The site on this bacterial response regulatory domain-containing protein poses a problem of mixed chemistry. Its helices expose methionine, phenylalanine and proline beside acidic and basic side chains, so a binder has to cover a greasy surface without stranding nearby charges away from water.

Target sequence: MSKVIVIDDEPFILMMIEDKLKKAKIDVVTLKESKNALEIVRKEKPDLIILDWMMPELSGIDLCRQLKSDPELSGIHIFMLTAKGQDADEHMGLQCGVERYITKPFSPKSLLEMVQETIGTNNS

Starting nanobody (VHH): QLQLVESGGGLVQAGGSMRLSCAASGSIIDGYMGWHRQAPGKQRELVAAIISDLTGYDDSVKGRFTISRDNTKNTVYLQMNSLKVEDTAVYYCAREVDDDYGSFYWGQGTQVTVSS

Structure prediction before any mutation:
């Protein structure tokens, strides 16, 4: 079963992504903060991590760098959530190996399609 | 345009209970519905939310508040028990805009005042 971790300090974002992915039979773990995220990633071993860019203390890009620097974790797909398209002008995430940027607000349907394309759960 | 009307607020003693209602002008089935609150001088914060069979609560209200809905009446409820003075705020009902994740329709709010 495919597993996704979602990390975002906005609780409603976590609930909405969780609902959409669970309805598509994708196992979801949600985190409200980046603290202890690496420990949880090692434990859960997800296929994909959806990261919010702007988080207190450890930003999404900093966490991405930590994930990609670890040989056991560097193969995990990473999507980055941004508050606006202008965050794309600071594409440190693409240089870090972020696979996709997703601008908020986003379509839950489009998010699911991107997830399924990346982890191979939809063949319609 | 979807309209949300909150009711049920008022004055209550600490330790007491209160139930808020939010009547929607359209169907709320399968949609995100939430209660947010704003205390004087603070930012509006999520209190409780419901989508499908998922419920979520701010840590400060877990075990004391319960969100529920009646899809046949297009109404969302917030049962608030063991009220504390710090629960004093204007409470707003929110509905996510369909397919525009992170955008909300808001009610006008209802005042909840908890006296010691």
């Amino acid at each position: 079963m495919s597993k996704v971790i979602v990390i975002d300090d906005e609780p409603f974002i976590l609930m909405m992504i969780e609902d959409k992915l669970k309805k598509a039979k994708i196992d979801v773990v949600t985190l409200k903060e980046s603290k202890n995220a690496l420990e949880i990633v090692r434990k859960e071993k997800p296929d994909l991590i959806i990261l919010d860019w702007m988080m207190p203390e450890l930003s999404g890009i900093d966490l991405c760098r930590q994930l990609k620097s670890d040989p056991e974790l560097s193969g995990i797909h990473i999507f980055m959530l941004t508050a606006k398209g202008q965050d794309a002008d600071e594409h440190m995430g693409l240089q870090c190996g972020v696979e996709r940027y997703i601008t908020k607000p986003f379509s839950p349907k489009s998010l699911l399609e991107m997830v399924q394309e990346t982890i191979g759960t939809n063949n319609s | 345009q979807l309209q949300l009307v909150e009711s049920g607020g008022g004055l209550v003693q600490a330790g007491g209970s209160m139930r808020l209602s939010c009547a929607a002008s359209g169907s709320i089935i399968d949609g995100y519905m939430g209660w947010h609150r704003q205390a004087p001088g603070k930012q509006r914060e999520l209190v409780a939310a419901i989508i499908s069979d998922l419920t979520g609560y701010d840590d400060s209200v877990k075990g004391r508040f319960t969100i529920s809905r009646d899809n046949t009446k297009n109404t969302v409820y917030l049962q608030m028990n063991s009220l504390k003075v710090e629960d004093t705020a204007v409470y707003y009902c929110a509905r996510e805009v369909d397919d525009d994740y992170g955008s909300f329709y808001w009610g006008q709010g209802t005042q909840v005042t908890v006296s010691s």

All structures and binding effects here are predicted from modelled interfaces, and none is measured. Numbering runs sequentially along each chain instead of following an antibody scheme. Each design mutates the baseline, the best nanobody so far.

Q: Is Leu54His + Ser103Leu bad news for binding?

A: Yes, predicted binding suffers. In the baseline, CDR2 residue Leu54 rests against target Glu18 and Asp19, while Ser103 in CDR3 has no consistent partner. The variant has no reliable modelled pose, and neither mutation can be blamed individually.

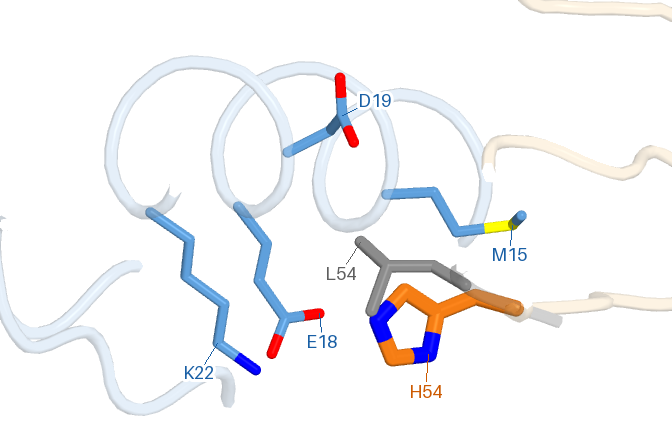
Leu54His near target Met15, Glu18, Asp19 and Lys22, with the old side chain gray, the new one orange and target residues blue. These views use one predicted model apiece and draw its polar contacts as dashes; the text follows the consensus of the predictions, so the two can differ.

Q: Which word fits binding with Tyr101Phe, stronger or weaker?

A: Neither; it is predicted to be about equal. Tyr101 in CDR3 lies against target Ile13, Met16, Phe106 and Pro108. Phenylalanine trades target Pro108 for Phe12 and Pro105, and its backbone hydrogen-bonds to that of Phe106. The hydroxyl seems dispensable, but with no gain, tyrosine stays.

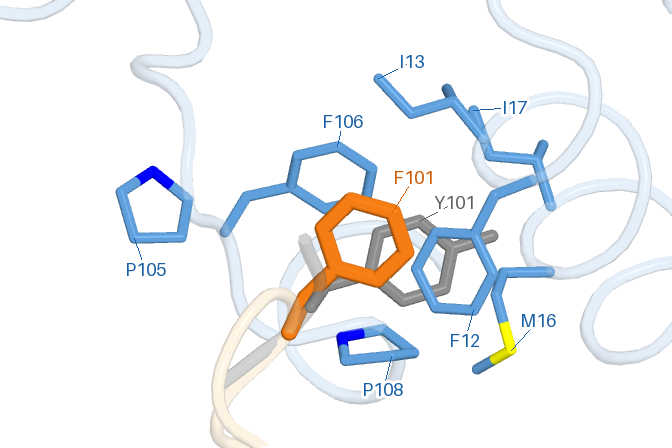
Tyr101Phe among target Phe12, Ile13, Met16, Pro105, Phe106 and Pro108.

Q: Up, down or flat: where does Ile51Trp + Tyr101Val send binding?

A: Down, by prediction. Ile51 in CDR2 contacts target Asp19 in the baseline, and the variant cannot be placed with confidence. Tryptophan may crowd that spot, or valine may be too short to cover the nonpolar patch beneath the binder's Tyr101.

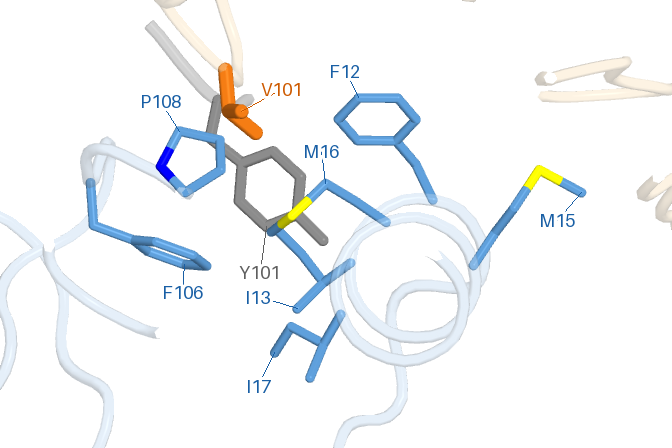
Tyr101Val with target Phe12, Ile13, Met16, Phe106 and Pro108.

Q: Does Tyr101Arg spell trouble for binding?

A: Yes, computed binding falls. No dependable pose emerges, so arginine's contacts are unknown. A flexible, charged side chain is plausibly a poor substitute for a ring against target Ile13, Met16 and Phe106.

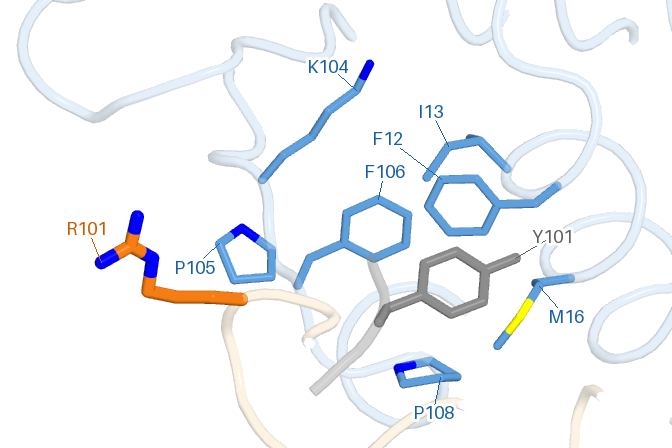
Tyr101Arg laid onto the earlier design's pose, near target Ile13, Met16, Phe106 and Pro108.

Q: Is binding stronger or weaker with Ile51Tyr?

A: Weaker, the model predicts. The binding geometry becomes uncertain, this time from a change at position 51 alone. That suggests the space beside target Asp19 suits a compact aliphatic side chain better than a large ring.

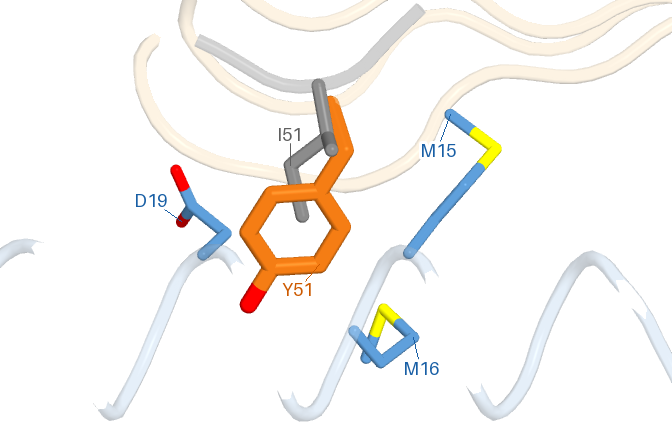
Ile51Tyr beside target Met15, Met16 and Asp19.

Q: Does binding go up, go down or stay flat with Ala49Val + Gly56Arg?

A: Predicted binding goes down. In the baseline's CDR2, Ala49 sits against target Met15 and Gly56 just grazes it. Both replacements add bulk around that methionine, and arginine adds charge too. The variant yields no trustworthy pose, and either mutation could be responsible.

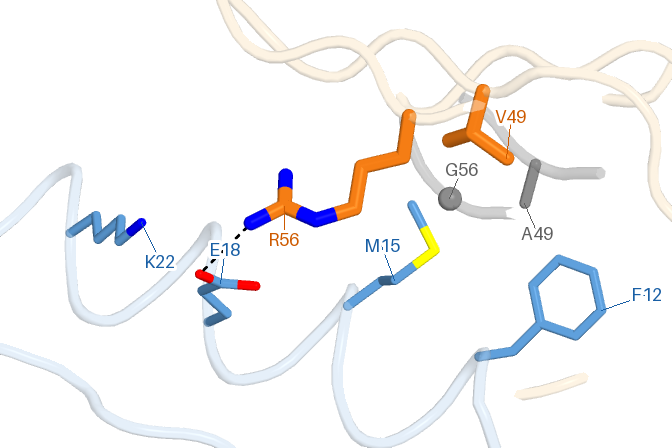
Ala49Val + Gly56Arg with target Phe12, Met15, Glu18 and Lys22.

Q: Is Ile50Phe + Asp100Phe bad news for binding?

A: No, the prediction is neutral news. Position 50 in CDR2 only skims target Met15 with either side chain, and position 100 in CDR3 keeps its contact with target Pro105. The rings find no new partners, and the starting design remains the baseline.

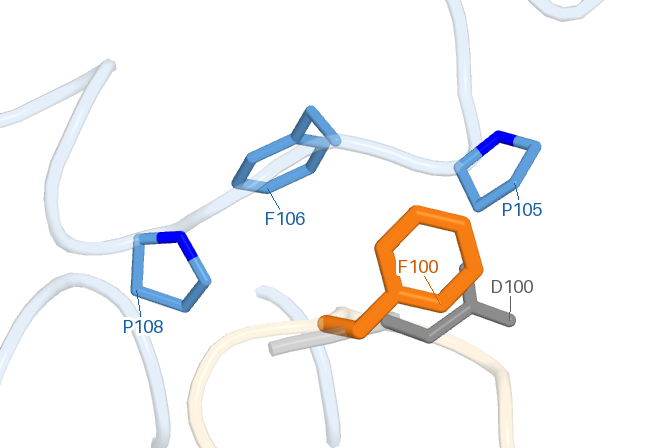
Asp100Phe near target Pro105, Phe106 and Pro108.

Q: Stronger or weaker: which describes binding with Asp99His + Tyr101Gln?

A: Weaker, by prediction. In the baseline, Asp99 in CDR3 merely brushes target Ser107 and Pro108, while the binder's Tyr101 covers a nonpolar patch. The variant's pose is uncertain. Swapping the ring for a polar amide is a plausible cause, though histidine may contribute too.

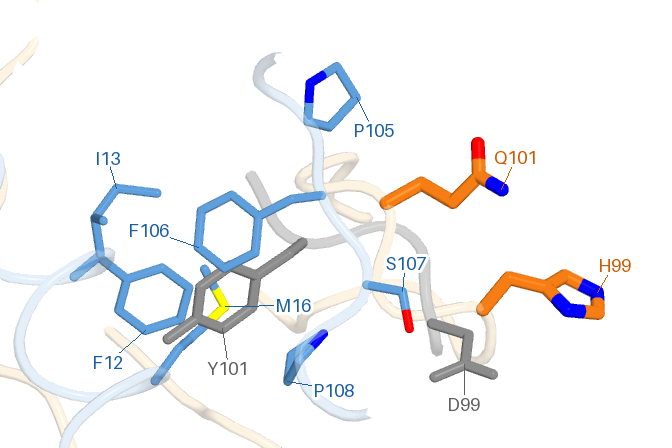
Asp99His + Tyr101Gln with target Ile13, Met16, Phe106, Ser107 and Pro108.

Q: Up, down or flat: how does Asp99Gly affect binding?

A: Flat; computed binding is about the same. Glycine keeps the aspartate's faint contact with target Ser107 and Pro108 and also grazes Phe106. The side chain appears to contribute little in this pose, and the mutation is not kept.

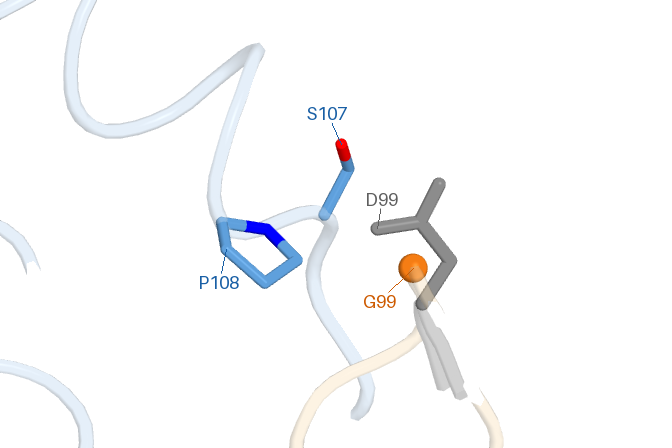
Asp99Gly beside target Ser107 and Pro108.

Q: Is Gly56Ala bad news for binding?

A: No, good news: predicted binding rises by a large margin. Where glycine hardly reaches target Met15, alanine nestles against Pro11, Phe12 and Met15. Its methyl group probably fills a small hydrophobic gap and may also steady the backbone. The binder's Tyr101 loses contact with target Met16, yet this design becomes the baseline.

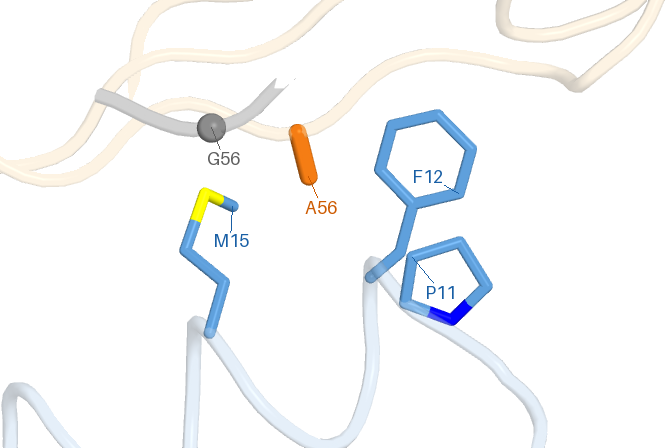
Gly56Ala with target Pro11, Phe12 and Met15.

Q: Does Leu54Phe make binding stronger or weaker?

A: Weaker, the model predicts. The binder's Leu54 now lies against target Met15, Glu18 and Asp19, and phenylalanine meets the same residues, so the contacts do not explain the loss. A flat ring may fit this stretch of helix less well than branched leucine.

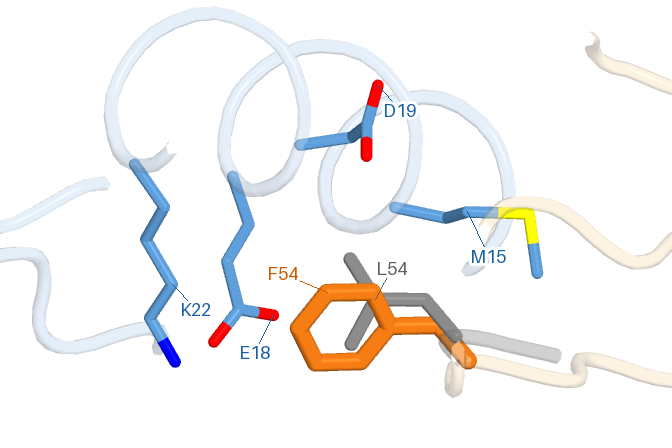
Leu54Phe near target Met15, Glu18, Asp19 and Lys22.

Q: With Gly31Ala, is binding up, down or flat?

A: Up, by prediction, and the mutation joins Gly56Ala in the baseline. Position 31 in CDR1 has no steady target partner before or after, but the binder's Tyr101 gains contact with target Pro105 and Phe106. The benefit is presumably indirect, perhaps because alanine restricts a loop that glycine leaves flexible.

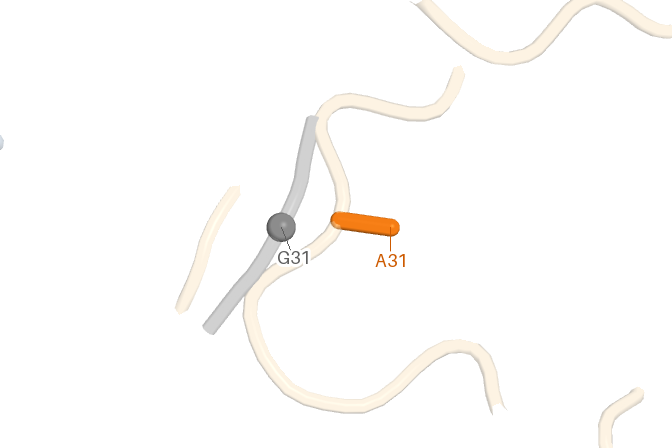
Gly31Ala, with no target residue close enough to be drawn.

Q: Does Tyr32Trp + Glu96Ala spell trouble for binding?

A: No, computed binding rises, and both mutations enter the baseline. Tyr32 in CDR1 rests on target Met15, which tryptophan only skims, and position 96 in CDR3 has no consistent partner either way. Elsewhere, the binder's Asp100 settles against target Ser107, hydrogen-bonding to it and to the backbone of Lys109. Binder Leu54 loses target Met15, and binder Tyr101 loses target Pro105 and Phe106. The gain may come from this rearrangement, but neither mutation can be credited alone.

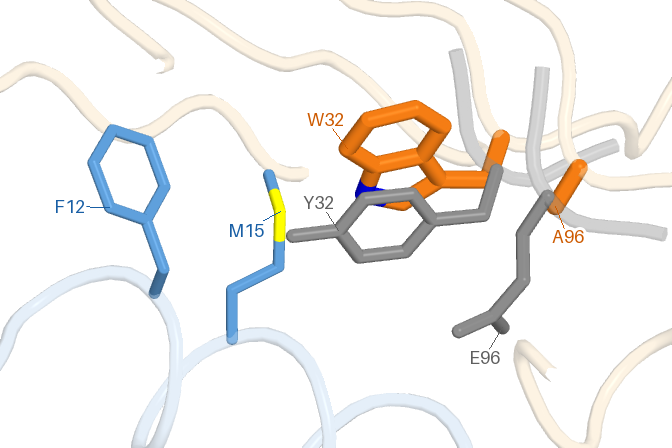
Tyr32Trp + Glu96Ala with target Phe12 and Met15.

Q: Which word fits binding with Ile51Val + Asp53Pro, stronger or weaker?

A: Neither; predicted binding is about equal, so the baseline stands. Valine keeps isoleucine's contacts with target Met15 and Asp19. Proline removes the salt bridge from Asp53 in CDR2 to target Lys22, while binder Leu54 regains target Met15. The bridge may be worth little, or the other changes may offset its loss.

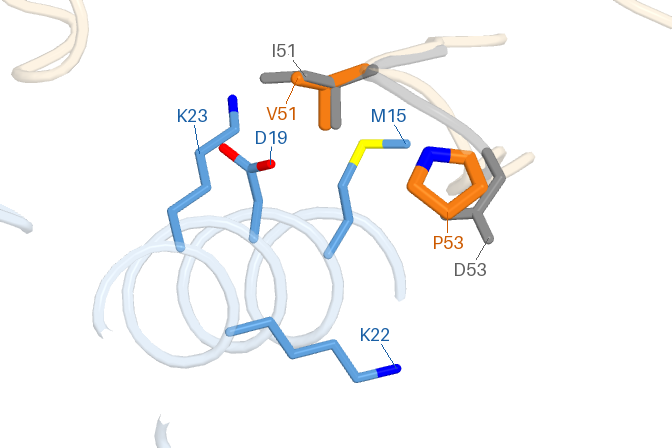
Ile51Val + Asp53Pro near target Met15, Asp19, Lys22 and Lys23.

Q: Up, down or flat: where does Tyr101Pro send binding?

A: Far down, by prediction. Tyrosine contacts target Met16 and Pro108 in this baseline, whereas proline meets Phe106 and Ser107. Binder Asp99 loses a salt bridge it now makes with target Lys20, and binder Asp100 loses its hold on target Ser107. New contacts from binder Trp32 and Leu54 to target Met15 do not compensate. Besides removing the aromatic ring, proline probably distorts CDR3.

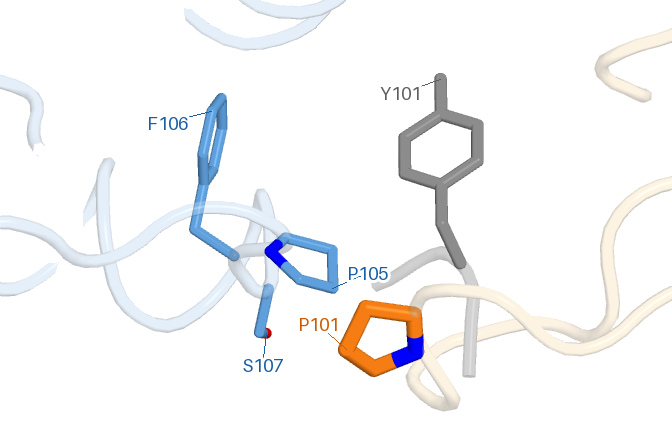
Tyr101Pro, with the old binder laid onto the new pose, near target Pro105, Phe106 and Ser107.

Q: Is Leu54Tyr bad news for binding?

A: Yes, modelled binding suffers. Leucine sits against target Glu18 and Asp19, while tyrosine gives these up and only brushes Met15 and Lys22. As with phenylalanine, an aromatic ring seems to be a poor shape for this spot.

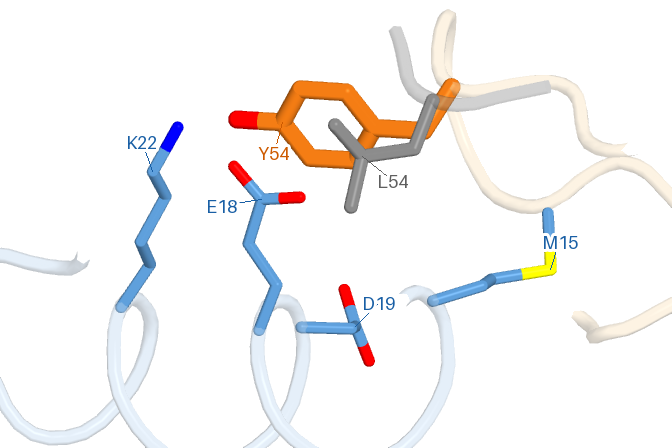
Leu54Tyr beside target Met15, Glu18, Asp19 and Lys22.

Q: Is binding stronger or weaker with Leu54Arg + Tyr57Gly?

A: Much weaker, the model predicts. Arginine exchanges leucine's packing against target Glu18 and Asp19 for a salt bridge with Asp19. Position 57 in CDR2 grazes target Pro11 and Phe12 before and after. The charge pair may not repay the lost packing, or glycine may loosen the backbone beside the binder's Ala56; the two effects cannot be separated.

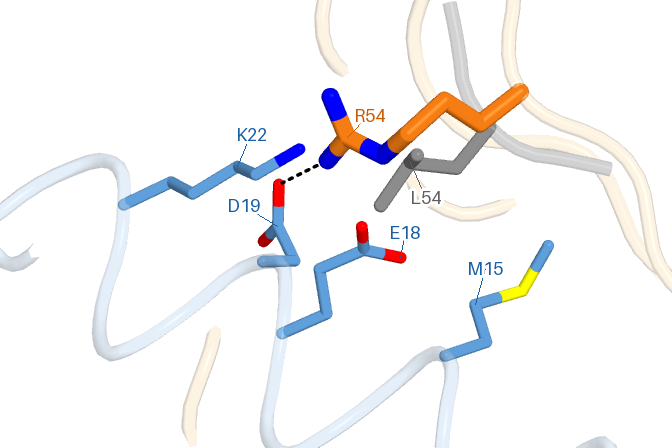
Leu54Arg with target Met15, Glu18, Asp19 and Lys22.

Q: Does binding go up, go down or stay flat with Asp99Glu?

A: Computed binding stays flat. Glutamate preserves the salt bridge with target Lys20, and binder Asp100 adds a contact with target Pro108. Either acid appears able to reach the lysine, and aspartate stays.

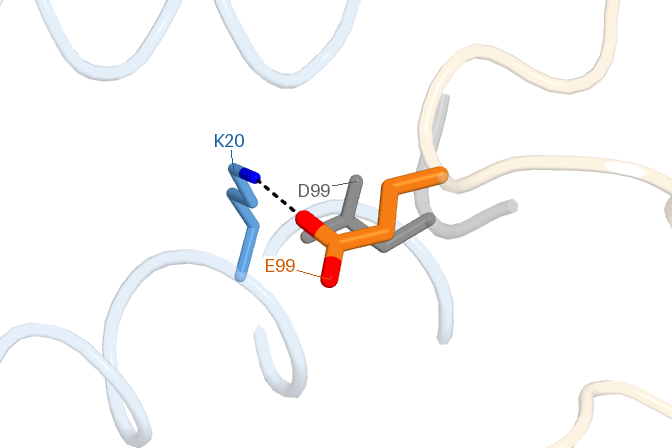
Asp99Glu beside target Lys20.

The best design overall carries Gly31Ala + Tyr32Trp + Gly56Ala + Glu96Ala. It is predicted to bind far better than the start, and its interface is modelled with confidence.

Final nanobody: QLQLVESGGGLVQAGGSMRLSCAASGSIIDAWMGWHRQAPGKQRELVAAIISDLTAYDDSVKGRFTISRDNTKNTVYLQMNSLKVEDTAVYYCARAVDDDYGSFYWGQGTQVTVSS

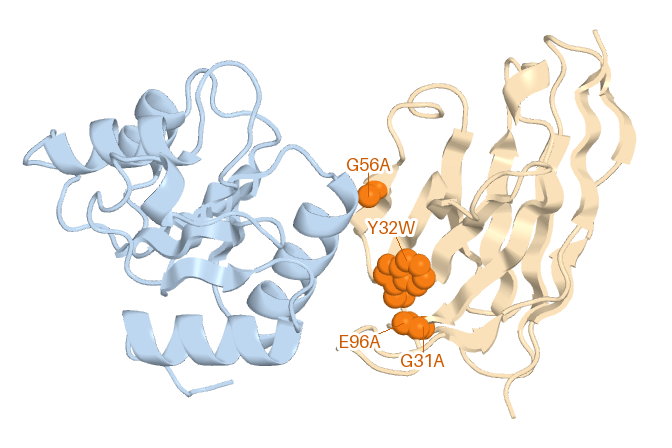
The whole final complex, with the target pale blue, the binder pale orange and the side chains that differ from the start as orange spheres.

The predictions favor a binder that covers target Pro11, Phe12 and Met15 with compact nonpolar side chains. Alanine at binder position 56 is the clearest case, supported by Ala49, Ile51 and framework Leu46. Beside target Glu18 and Asp19, leucine at binder position 54 fares better than every variant that replaces it. Binder position 101 favors an aromatic ring, tyrosine or phenylalanine, near target Met16.

Around that center, the binder's acids meet polar partners: Asp53 pairs with target Lys22, Asp99 with target Lys20, and Asp100 with target Ser107 and the Lys109 backbone. Each is replaced in some design without a predicted loss, so they seem less demanding. Ala31 and the combination of Trp32 with Ala96 are also favored, apparently through indirect effects.

The predictions argue against large rings at binder positions 51 and 54 and against arginine or proline at 101. Less certainly, because these mutations come in pairs, they also disfavor valine or glutamine at 101, side chains bulkier than alanine at 49 and 56, and arginine at 54 together with glycine at 57.